# Tuning a minibinder against an HXTX phosphoesterase domain protein

The target is a phosphoesterase HXTX domain-containing protein from Candidatus Brennerbacteria, possibly just one domain of it. Its site combines a largely hydrophobic patch with several arginines. All structures here are computed, and every effect on binding comes from calculation, not experiment.

Target sequence: MDTQRVFLAILIPDTVKQKIGRNVQKEITTCKQAHWIPQKNWHVTVLPPQYWNEDDIRYRMDVLQDRITQQPFSITLSKIELGPNKRNPRMVWVVGEPSVEYDSCVKQVISILRESEVEPERIKQNRENIVHITLARFPAIFSSRMQWTDKIIHETFPVDHIELWHVDLKRTGAEYTQIGNIQFVNDK

Starting binder, 94 residues: MENYDFTEEEEKAILEANVAFIQVVEGYDLSEEEIKEKMVEIMKKYKGDPELIQKLVIVAMKDVGIDYGYIKEEDFTPEVQEAAIQEILDRVNS

The predicted pose of the binder on its target:
Amino acid sequence: MDTQRVFLAILIPDTVKQKIGRNVQKEITTCKQAHWIPQKNWHVTVLPPQYWNEDDIRYRMDVLQDRITQQPFSITLSKIELGPNKRNPRMVWVVGEPSVEYDSCVKQVISILRESEVEPERIKQNRENIVHITLARFPAIFSSRMQWTDKIIHETFPVDHIELWHVDLKRTGAEYTQIGNIQFVNDK
Amino acid sequence: MENYDFTEEEEKAILEANVAFIQVVEGYDLSEEEIKEKMVEIMKKYKGDPELIQKLVIVAMKDVGIDYGYIKEEDFTPEVQEAAIQEILDRVNS
């Protein structure tokens, strides 16, 4: 088997992760009804997990770097809440302010990758293009037991690249390794 | 059938299984049968606890089946649930 589980993500600066972590430290230790994602794995997804072989990895990363026109932008995080919606929550997440630049980045990546594929639909895309960081997941049947008070935050950070990560699935969690990156461009 | 009682051990098992269920459906383009086979594989570690397996089937039907569009919400009837539970129990115990 020569395929690897990969995804493209925006990294969260360590100082921002630490601030988020302080806001949820109590819940990480006391909430047993959720699976908390380790702080080192927190990210904003651009392209969701999917399986690529080595040739596809090289080709797709080359095409992305060659064709991407995304310029650096900023993300502002604003709230820690239950998601993806209040009626049927399945996660604890940080959400950001709506971002035209993030939306453009995701759509550009998908468009570039799909234009070079015989079967474009095999390139998976986000179910929702909302700036968010998943902190924890829980089964839908636990949702009625999840008591959460929204936490207001305000953290802004620059984004000048996206990274390709390899995922090694372990019994109790995922281990991520960076295997590539795509630098944004300044076209002045 | 929205209210379930769970022991602490059941909650831990349900969380671990749900993580595994989501990892199966993310990234793969799987047929319904392929999904079922992988779900059975995950649930086999709980062989001997049919009550827990029934709960895990419901978790999988909700968090994978309905959420990812393999099952229409209007088709999530008690009859469909009972049939799925029995089928999975048979395969886990075979």
């Amino acid at each position: 088997m020569d395929t690897q589980r990969v995804f493209l993500a925006i990294l969260i600066p360590d100082t921002v992760k630490q601030k988020i972590g302080r806001n949820v430290q109590k819940e990480i230790t006391t909430c047993k009804q959720a699976h908390w994602i380790p702080q080192k794995n927190w990210h904003v997804t651009v392209l969701p997990p999917q399986y690529w072989n080595e040739d596809d990895i090289r080709y797709r990363m080359d095409v992305l770097q060659d064709r991407i026109t995304q310029q650096p932008f900023s993300i502002t995080l604003s709230k820690i809440e239950l998601g993806p919606n209040k009626r049927n929550p399945r996660m604890v997440w940080v959400v950001g302010e709506p971002s035209v630049e993030y939306d453009s980045c995701v759509k550009q990546v998908i468009s570039i990758l799909r234009e070079s594929e015989v079967e474009p639909e095999r390139i998976k895309q986000n179910r929702e293009n909302i700036v968010h960081i998943t902190l924890a997941r829980f089964p839908a049947i636990f949702s009625s037991r999840m008591q959460w008070t929204d936490k207001i935050i305000h953290e802004t950070f620059p984004v000048d690249h996206i990274e390709l990560w390899h995922v090694d699935l372990k019994r109790t969690g995922a281990e991520y390794t960076q295997i590539g990156n795509i630098q944004f461009v300044n076209d002045k | 059938m929205e209210n379930y009682d769970f022991t602490e051990e059941e909650e831990k098992a349900i969380l671990e299984a749900n993580v595994a269920f989501i990892q199966v459906v993310e990234g793969y383009d799987l047929s319904e049968e392929e999904i079922k086979e992988k779900m059975v594989e995950i649930m086999k570690k709980y062989k001997g606890d049919p009550e827990l397996i029934q709960k895990l089937v419901i978790v999988a039907m909700k968090d994978v089946g309905i959420d990812y569009g393999y099952i229409k919400e209007e088709d999530f009837t008690p009859e469909v649930q009972e049939a799925a539970i029995q089928e999975i129990l048979d395969r886990v115990n075979s």

The binder's first and third helices meet the target's Pro139, Ile141 and Phe142, with target Arg5, Arg90, Arg137 and Arg145 around them. Each trial makes replacements in the template, meaning the best design so far.

## Trial 1: p.Gln23Asn/p.Asp63Tyr

What is the predicted effect of p.Gln23Asn/p.Asp63Tyr on binding? Strongly negative. In helix 1, Asn23 preserves the contacts with target Arg5 and Leu169. In helix 3, Tyr63 rests against target Ala140 and Ile141, but loses the aspartate's contact with Pro139 and its hydrogen bond to the Ala140 backbone. That makes position 63 the likelier cause, though neither replacement is tested alone.

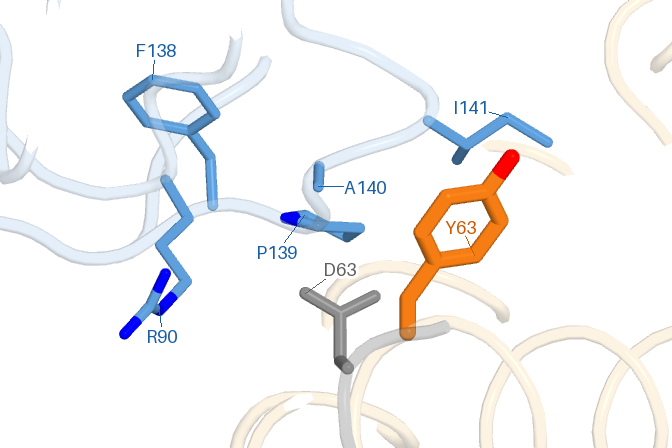
Position 63 in p.Asp63Tyr near target Pro139, Ala140 and Ile141, with the old side chain gray, the new one orange and target residues blue. Dashes in these pictures mark polar contacts in a single prediction; only those that persist from model to model count as bonds in the text.

## Trial 2: p.Tyr28Ala/p.Val59Phe

Is the p.Tyr28Ala/p.Val59Phe variant predicted to bind more tightly than the template? No, binding is essentially unchanged. The binder's loop residue Tyr28 lies against target Tyr51 and hydrogen-bonds to it, whereas Ala28 makes a backbone hydrogen bond with Lys124. In helix 3, Phe59 meets target Ile141 just as valine does, so its bulk finds no new partner.

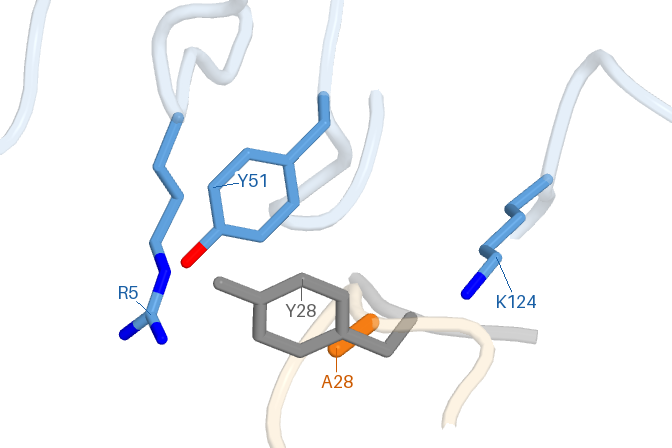
The p.Tyr28Ala replacement with target Arg5, Tyr51 and Lys124.

## Trial 3: p.Asn18Phe

Does p.Asn18Phe reduce predicted binding? No, it increases it. Asn18, in helix 1, touches only target Pro139, while phenylalanine spreads across Arg137, Phe138 and Pro139. A flat, nonpolar ring probably covers this surface better than a small amide can. The variant becomes the template.

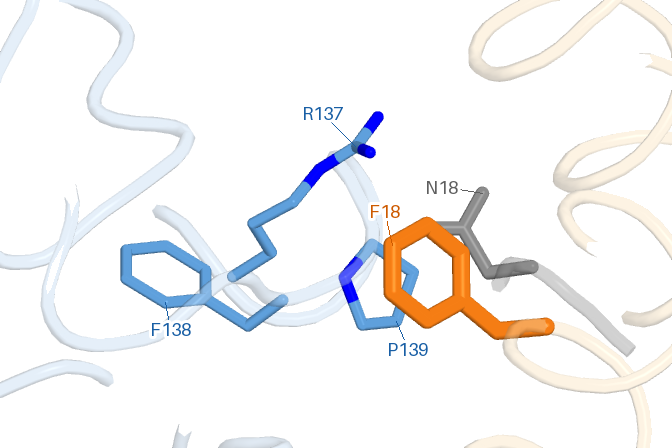
The p.Asn18Phe replacement beside target Arg137, Phe138 and Pro139.

## Trial 4: p.Phe18Ala/p.Gln23Gly

Would p.Phe18Ala/p.Gln23Gly be expected to bind better or worse than the template? Far worse. Ala18 retains target Pro139 but cannot reach Arg137 or Phe138. Position 23 only grazes target Leu169 either way, although glycine may destabilize helix 1. Losing the ring is a plausible cause, given trial 3, but the glycine may share the blame.

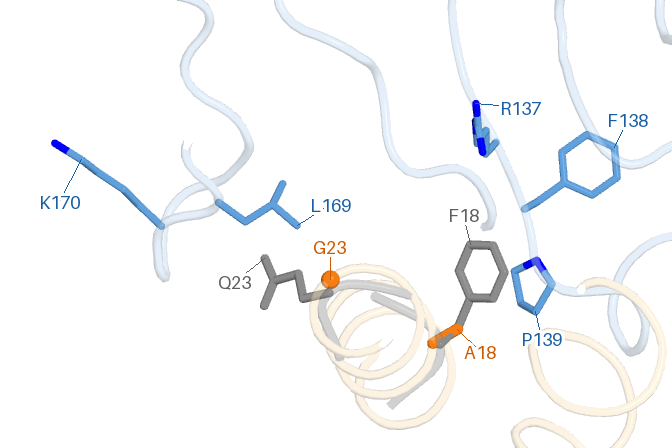
The p.Phe18Ala/p.Gln23Gly replacements with target Arg137, Phe138, Pro139, Leu169 and Lys170.

## Trial 5: p.Phe6Leu/p.Val24Ile

Is p.Phe6Leu/p.Val24Ile bad news for predicted binding? No, neither good nor bad. In the binder's opening loop, Leu6 keeps phenylalanine's contacts with target Phe142 and Arg145 but lets go of Ile141. A smaller hydrophobic side chain seems sufficient here. Position 24, in helix 1, has no lasting target contact as valine or isoleucine.

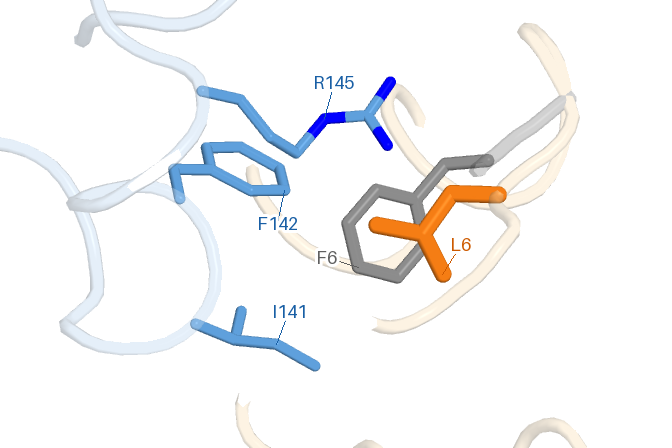
The p.Phe6Leu replacement near target Ile141, Phe142 and Arg145.

## Trial 6: p.Gly27Ser/p.Tyr28Glu

Does p.Gly27Ser/p.Tyr28Glu leave modelled binding better or worse? Neither; it looks about equal. At the end of helix 1, Ser27 settles against target Leu169, which glycine only brushes. Glu28 keeps the template's hydrogen bond to target Tyr51, and because that bond involves the backbone, the side chain may matter little.

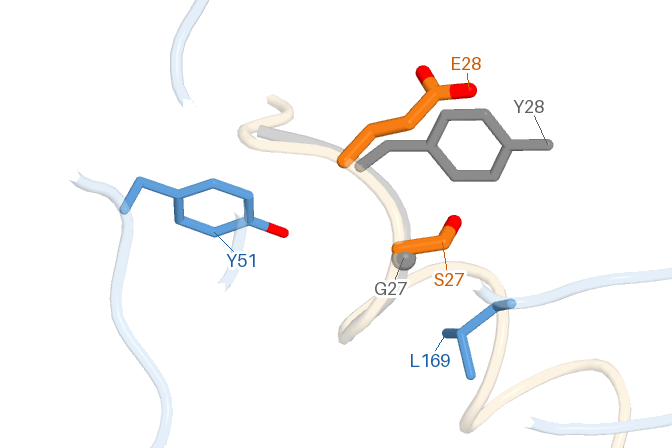
The p.Gly27Ser/p.Tyr28Glu replacements with target Tyr51 and Leu169.

## Trial 7: p.Tyr28Glu

How does p.Tyr28Glu alone rate for predicted binding? Neutral. The backbone hydrogen bond with target Tyr51 survives the exchange of a ring for an acid. This suggests that trial 6 does not conceal a gain cancelled by a loss.

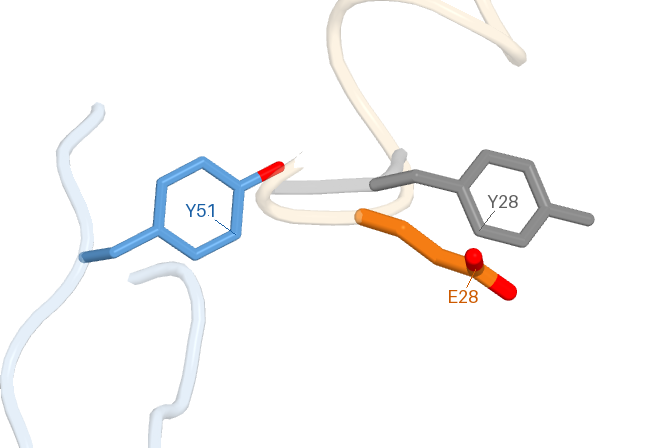
The p.Tyr28Glu replacement next to target Tyr51.

## Trial 8: p.Phe6Leu/p.Tyr28Glu

Does p.Phe6Leu/p.Tyr28Glu bind more tightly than the template in the model? No, there is little difference. Leu6 again trades away target Ile141 while holding Phe142 and Arg145, now adding a backbone hydrogen bond with the arginine. Glu28 keeps its link to target Tyr51. Nearby contacts rearrange with no net benefit.

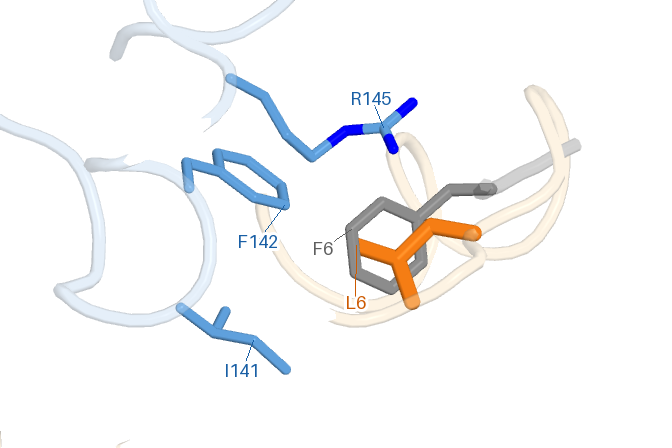
The p.Phe6Leu replacement with target Ile141, Phe142 and Arg145.

## Trial 9: p.Glu8Leu

Does p.Glu8Leu weaken computed binding? No, binding holds. Position 8, early in helix 1, makes no steady target contact with either side chain, so the added hydrophobic surface has nothing obvious to cover. Binder Tyr4 picks up target Ile141, without apparent effect.

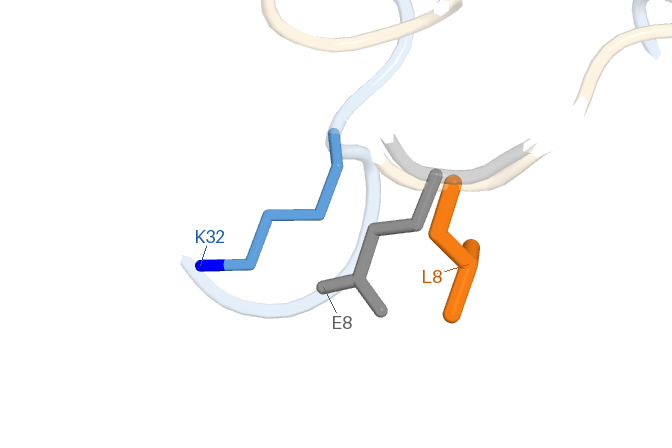
The p.Glu8Leu replacement near target Lys32.

## Trial 10: p.Phe6Leu/p.Asp49Leu

Would p.Phe6Leu/p.Asp49Leu be predicted to bind better or worse than the template? Better. Leu6 now keeps only target Arg145, and loop position 49 has no steady target contact before or after. Elsewhere, binder Asn3 gains a hydrogen bond to target Ser144, Ile14 meets Pro139 and Leu56 meets Ile141, while Leu15 loses His35 and Glu26 loses Arg5.

The direct contacts do not explain the gain. Since Leu6 appears in two neutral trials, an indirect effect of Leu49 is plausible, but it is never tested alone. Both replacements enter the template.

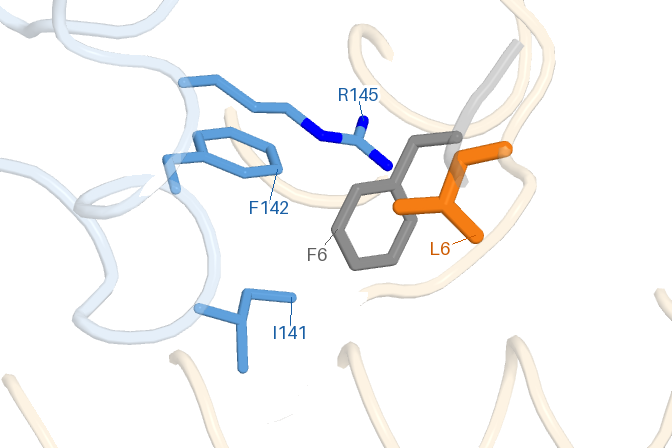
The p.Phe6Leu replacement beside target Ile141, Phe142 and Arg145.

## Trial 11: p.Gly27Ser

Is p.Gly27Ser bad news for modelled binding? It is neither good nor bad. Glycine skims target Tyr51 and Leu169, and serine skims only Leu169. Binder Val25 gains a backbone hydrogen bond with target Arg5, but either small residue seems to suit this edge of the interface.

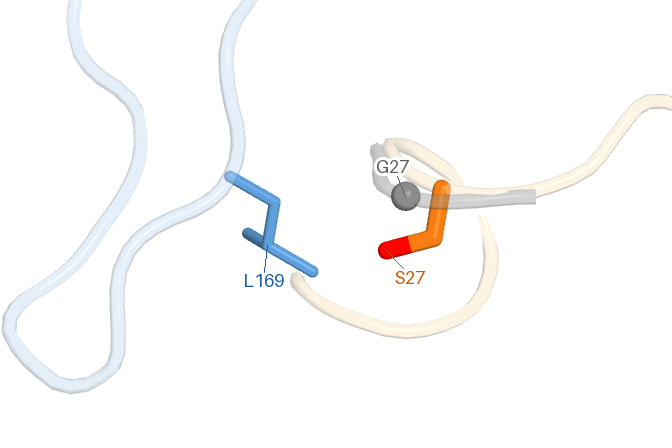
The p.Gly27Ser replacement near target Leu169.

## Trial 12: p.Tyr28Glu

Does p.Tyr28Glu leave the current template's predicted binding better or worse? Neither; the two look about equal. As in trial 7, glutamate preserves the backbone hydrogen bond with target Tyr51, and its negative charge finds no steady partner.

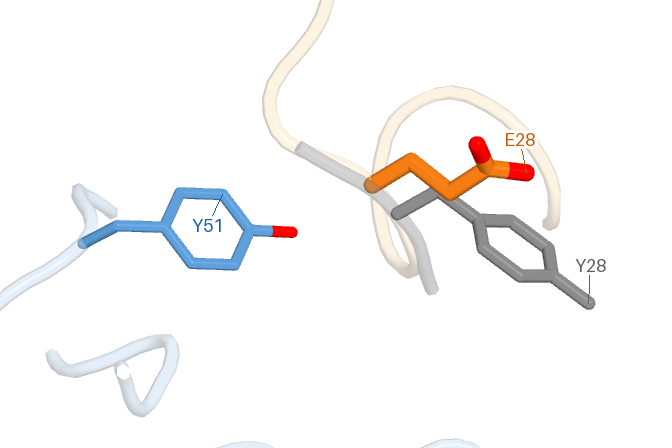
The p.Tyr28Glu replacement with target Tyr51.

## Trial 13: p.Val24Ile/p.Tyr28Glu

What effect is p.Val24Ile/p.Tyr28Glu expected to have on binding? A neutral one. Isoleucine adds a carbon at position 24 but, like valine, forms no lasting contact with the target. Glu28 maintains the Tyr51 bond, so the interface changes little.

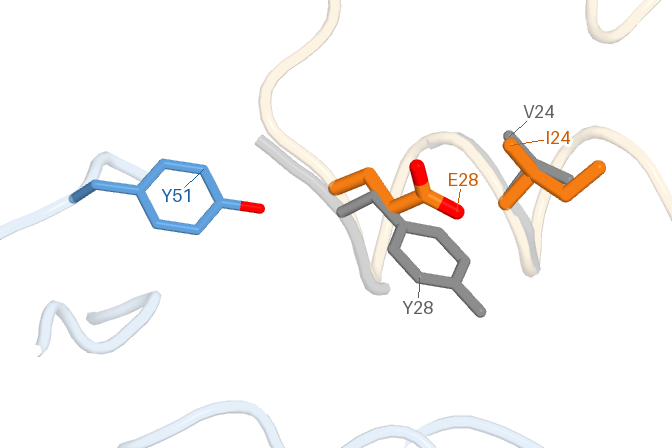
The p.Val24Ile/p.Tyr28Glu replacements with target Tyr51.

## Trial 14: p.Ser94Asn

Is the p.Ser94Asn variant computed to bind more tightly? No, binding is essentially the same. This exchanges one small polar residue for another at the binder's C-terminus, away from the target. At the other end of the chain, Met1 gains contacts with target Ala140 and Ile141 to no evident advantage.

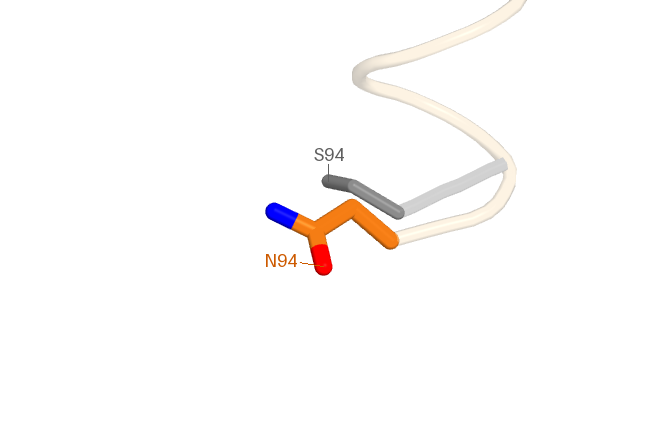
The p.Ser94Asn replacement, with no target residue close enough to draw.

## Trial 15: p.Met1Leu/p.Asp67His

Does p.Met1Leu/p.Asp67His reduce predicted binding? Yes, sharply. Asp67, in helix 3, forms salt bridges with target Arg90 and Arg137. Histidine lacks the negative charge and merely brushes Arg137. Position 1 has no steady contact either way, although binder Asn3, Leu6 and Ile14 lose target Ser144, Arg145 and Pro139, respectively. The broken salt bridges are the likeliest explanation, but Leu1 could contribute.

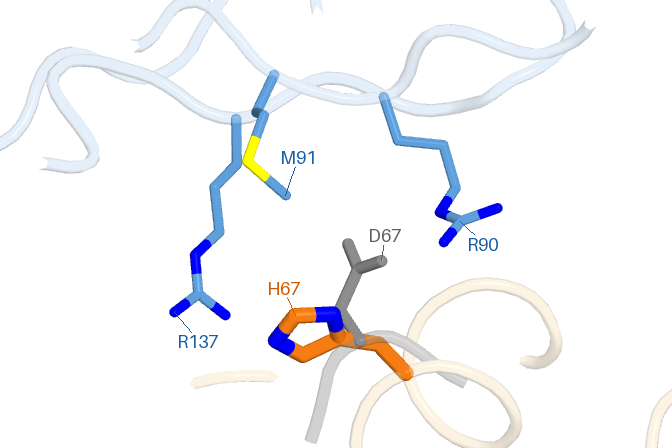
The p.Asp67His replacement with target Arg90, Met91 and Arg137.

## Trial 16: p.Phe76Leu

Would p.Phe76Leu bind better or worse than the template in the model? Neither; about the same. This binder loop position lies away from the target with either residue, and the smaller hydrophobic side chain leaves the interface contacts as they are.

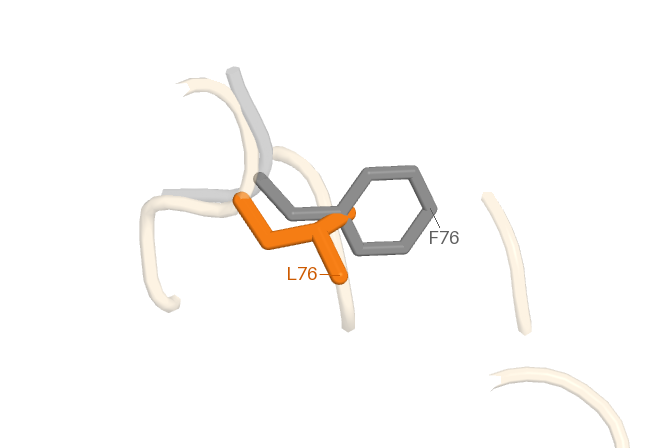
The p.Phe76Leu replacement, with no target residue near enough to show.

## Trial 17: p.Asp67Trp

Is p.Asp67Trp bad news for predicted binding? Yes, it is. Tryptophan lies against target Pro84 and Met91 and makes a backbone hydrogen bond with Arg127, but gives up the salt bridges to Arg90 and Arg137. This trial isolates position 67 and, together with the histidine variant, suggests that matching the arginines' charge is worth more than the new packing.

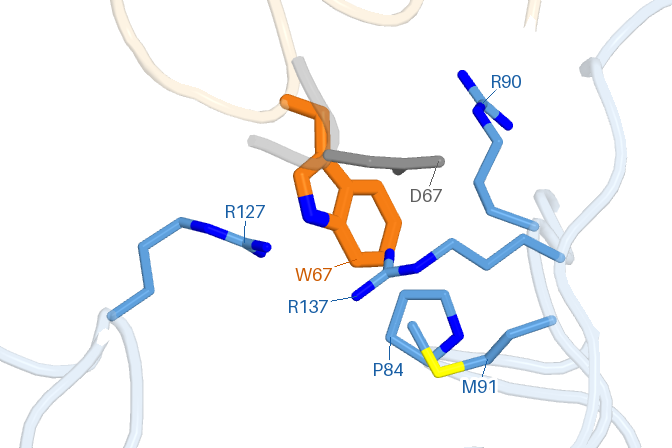
The p.Asp67Trp replacement among target Pro84, Arg90, Met91, Arg127 and Arg137.

## Trial 18: p.Tyr28Glu/p.Val59Gly

Does p.Tyr28Glu/p.Val59Gly leave computed binding better or worse? Neither; it is about level. Glu28 keeps the bond with target Tyr51. Val59 has no steady target contact in this template, so glycine has none to lose. Binder Asn3 and Leu6 release target Ser144 and Arg145, as in trial 15, which suggests those contacts are not decisive.

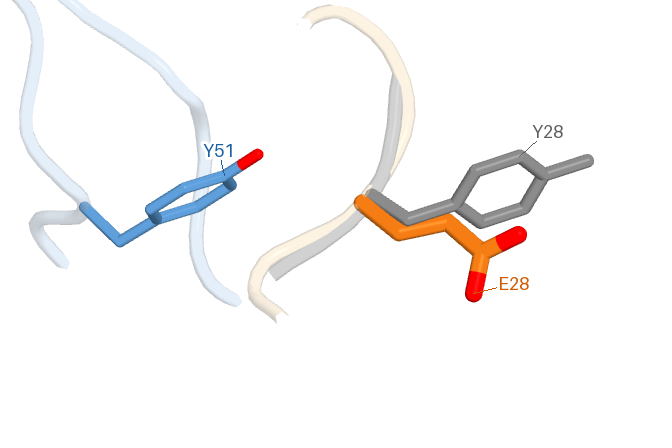
The p.Tyr28Glu replacement alongside target Tyr51.

## The resulting design

The best design is the template from trial 10, carrying p.Phe6Leu/p.Asn18Phe/p.Asp49Leu. It is predicted to bind better than the starting binder, and its interface is modelled with confidence.

Final sequence: MENYDLTEEEEKAILEAFVAFIQVVEGYDLSEEEIKEKMVEIMKKYKGLPELIQKLVIVAMKDVGIDYGYIKEEDFTPEVQEAAIQEILDRVNS

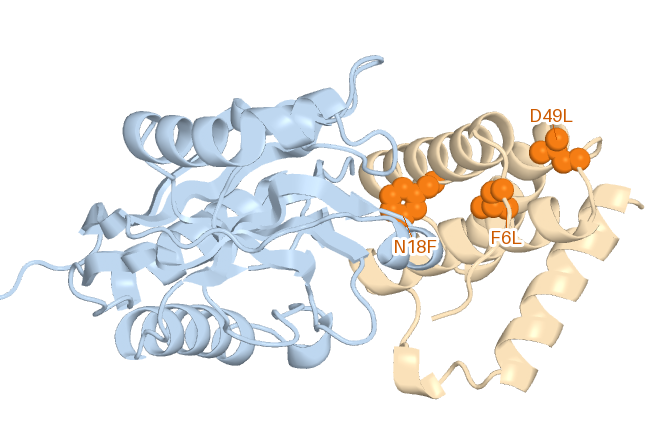
The whole final complex, with the target pale blue, the binder pale orange and the side chains that differ from the start as orange spheres.

## What this target wants

The predictions favor a hydrophobic center flanked by acids. The clearest preferences are a large aromatic side chain at binder position 18, covering target Arg137, Phe138 and Pro139, and aspartate at 67, pairing with Arg90 and Arg137. Less directly, they favor keeping Asp63 for its hydrogen bond to the target's Ala140 backbone.

Binder Ile14, Leu15, Val19 and Leu56 supply further nonpolar contact, while Glu11 and Glu73 pair with target Arg145 and Arg90, though none of these is varied. Leu6 and Leu49 are favored together, for reasons that remain unclear. Positions 8, 24, 27, 28, 59, 76 and 94 tolerate the replacements tried without predicted gain.

The changes to avoid are shrinking Phe18, removing the charge at 67 and, more tentatively, putting a bulky ring at 63 or changing Gln23 to asparagine or glycine.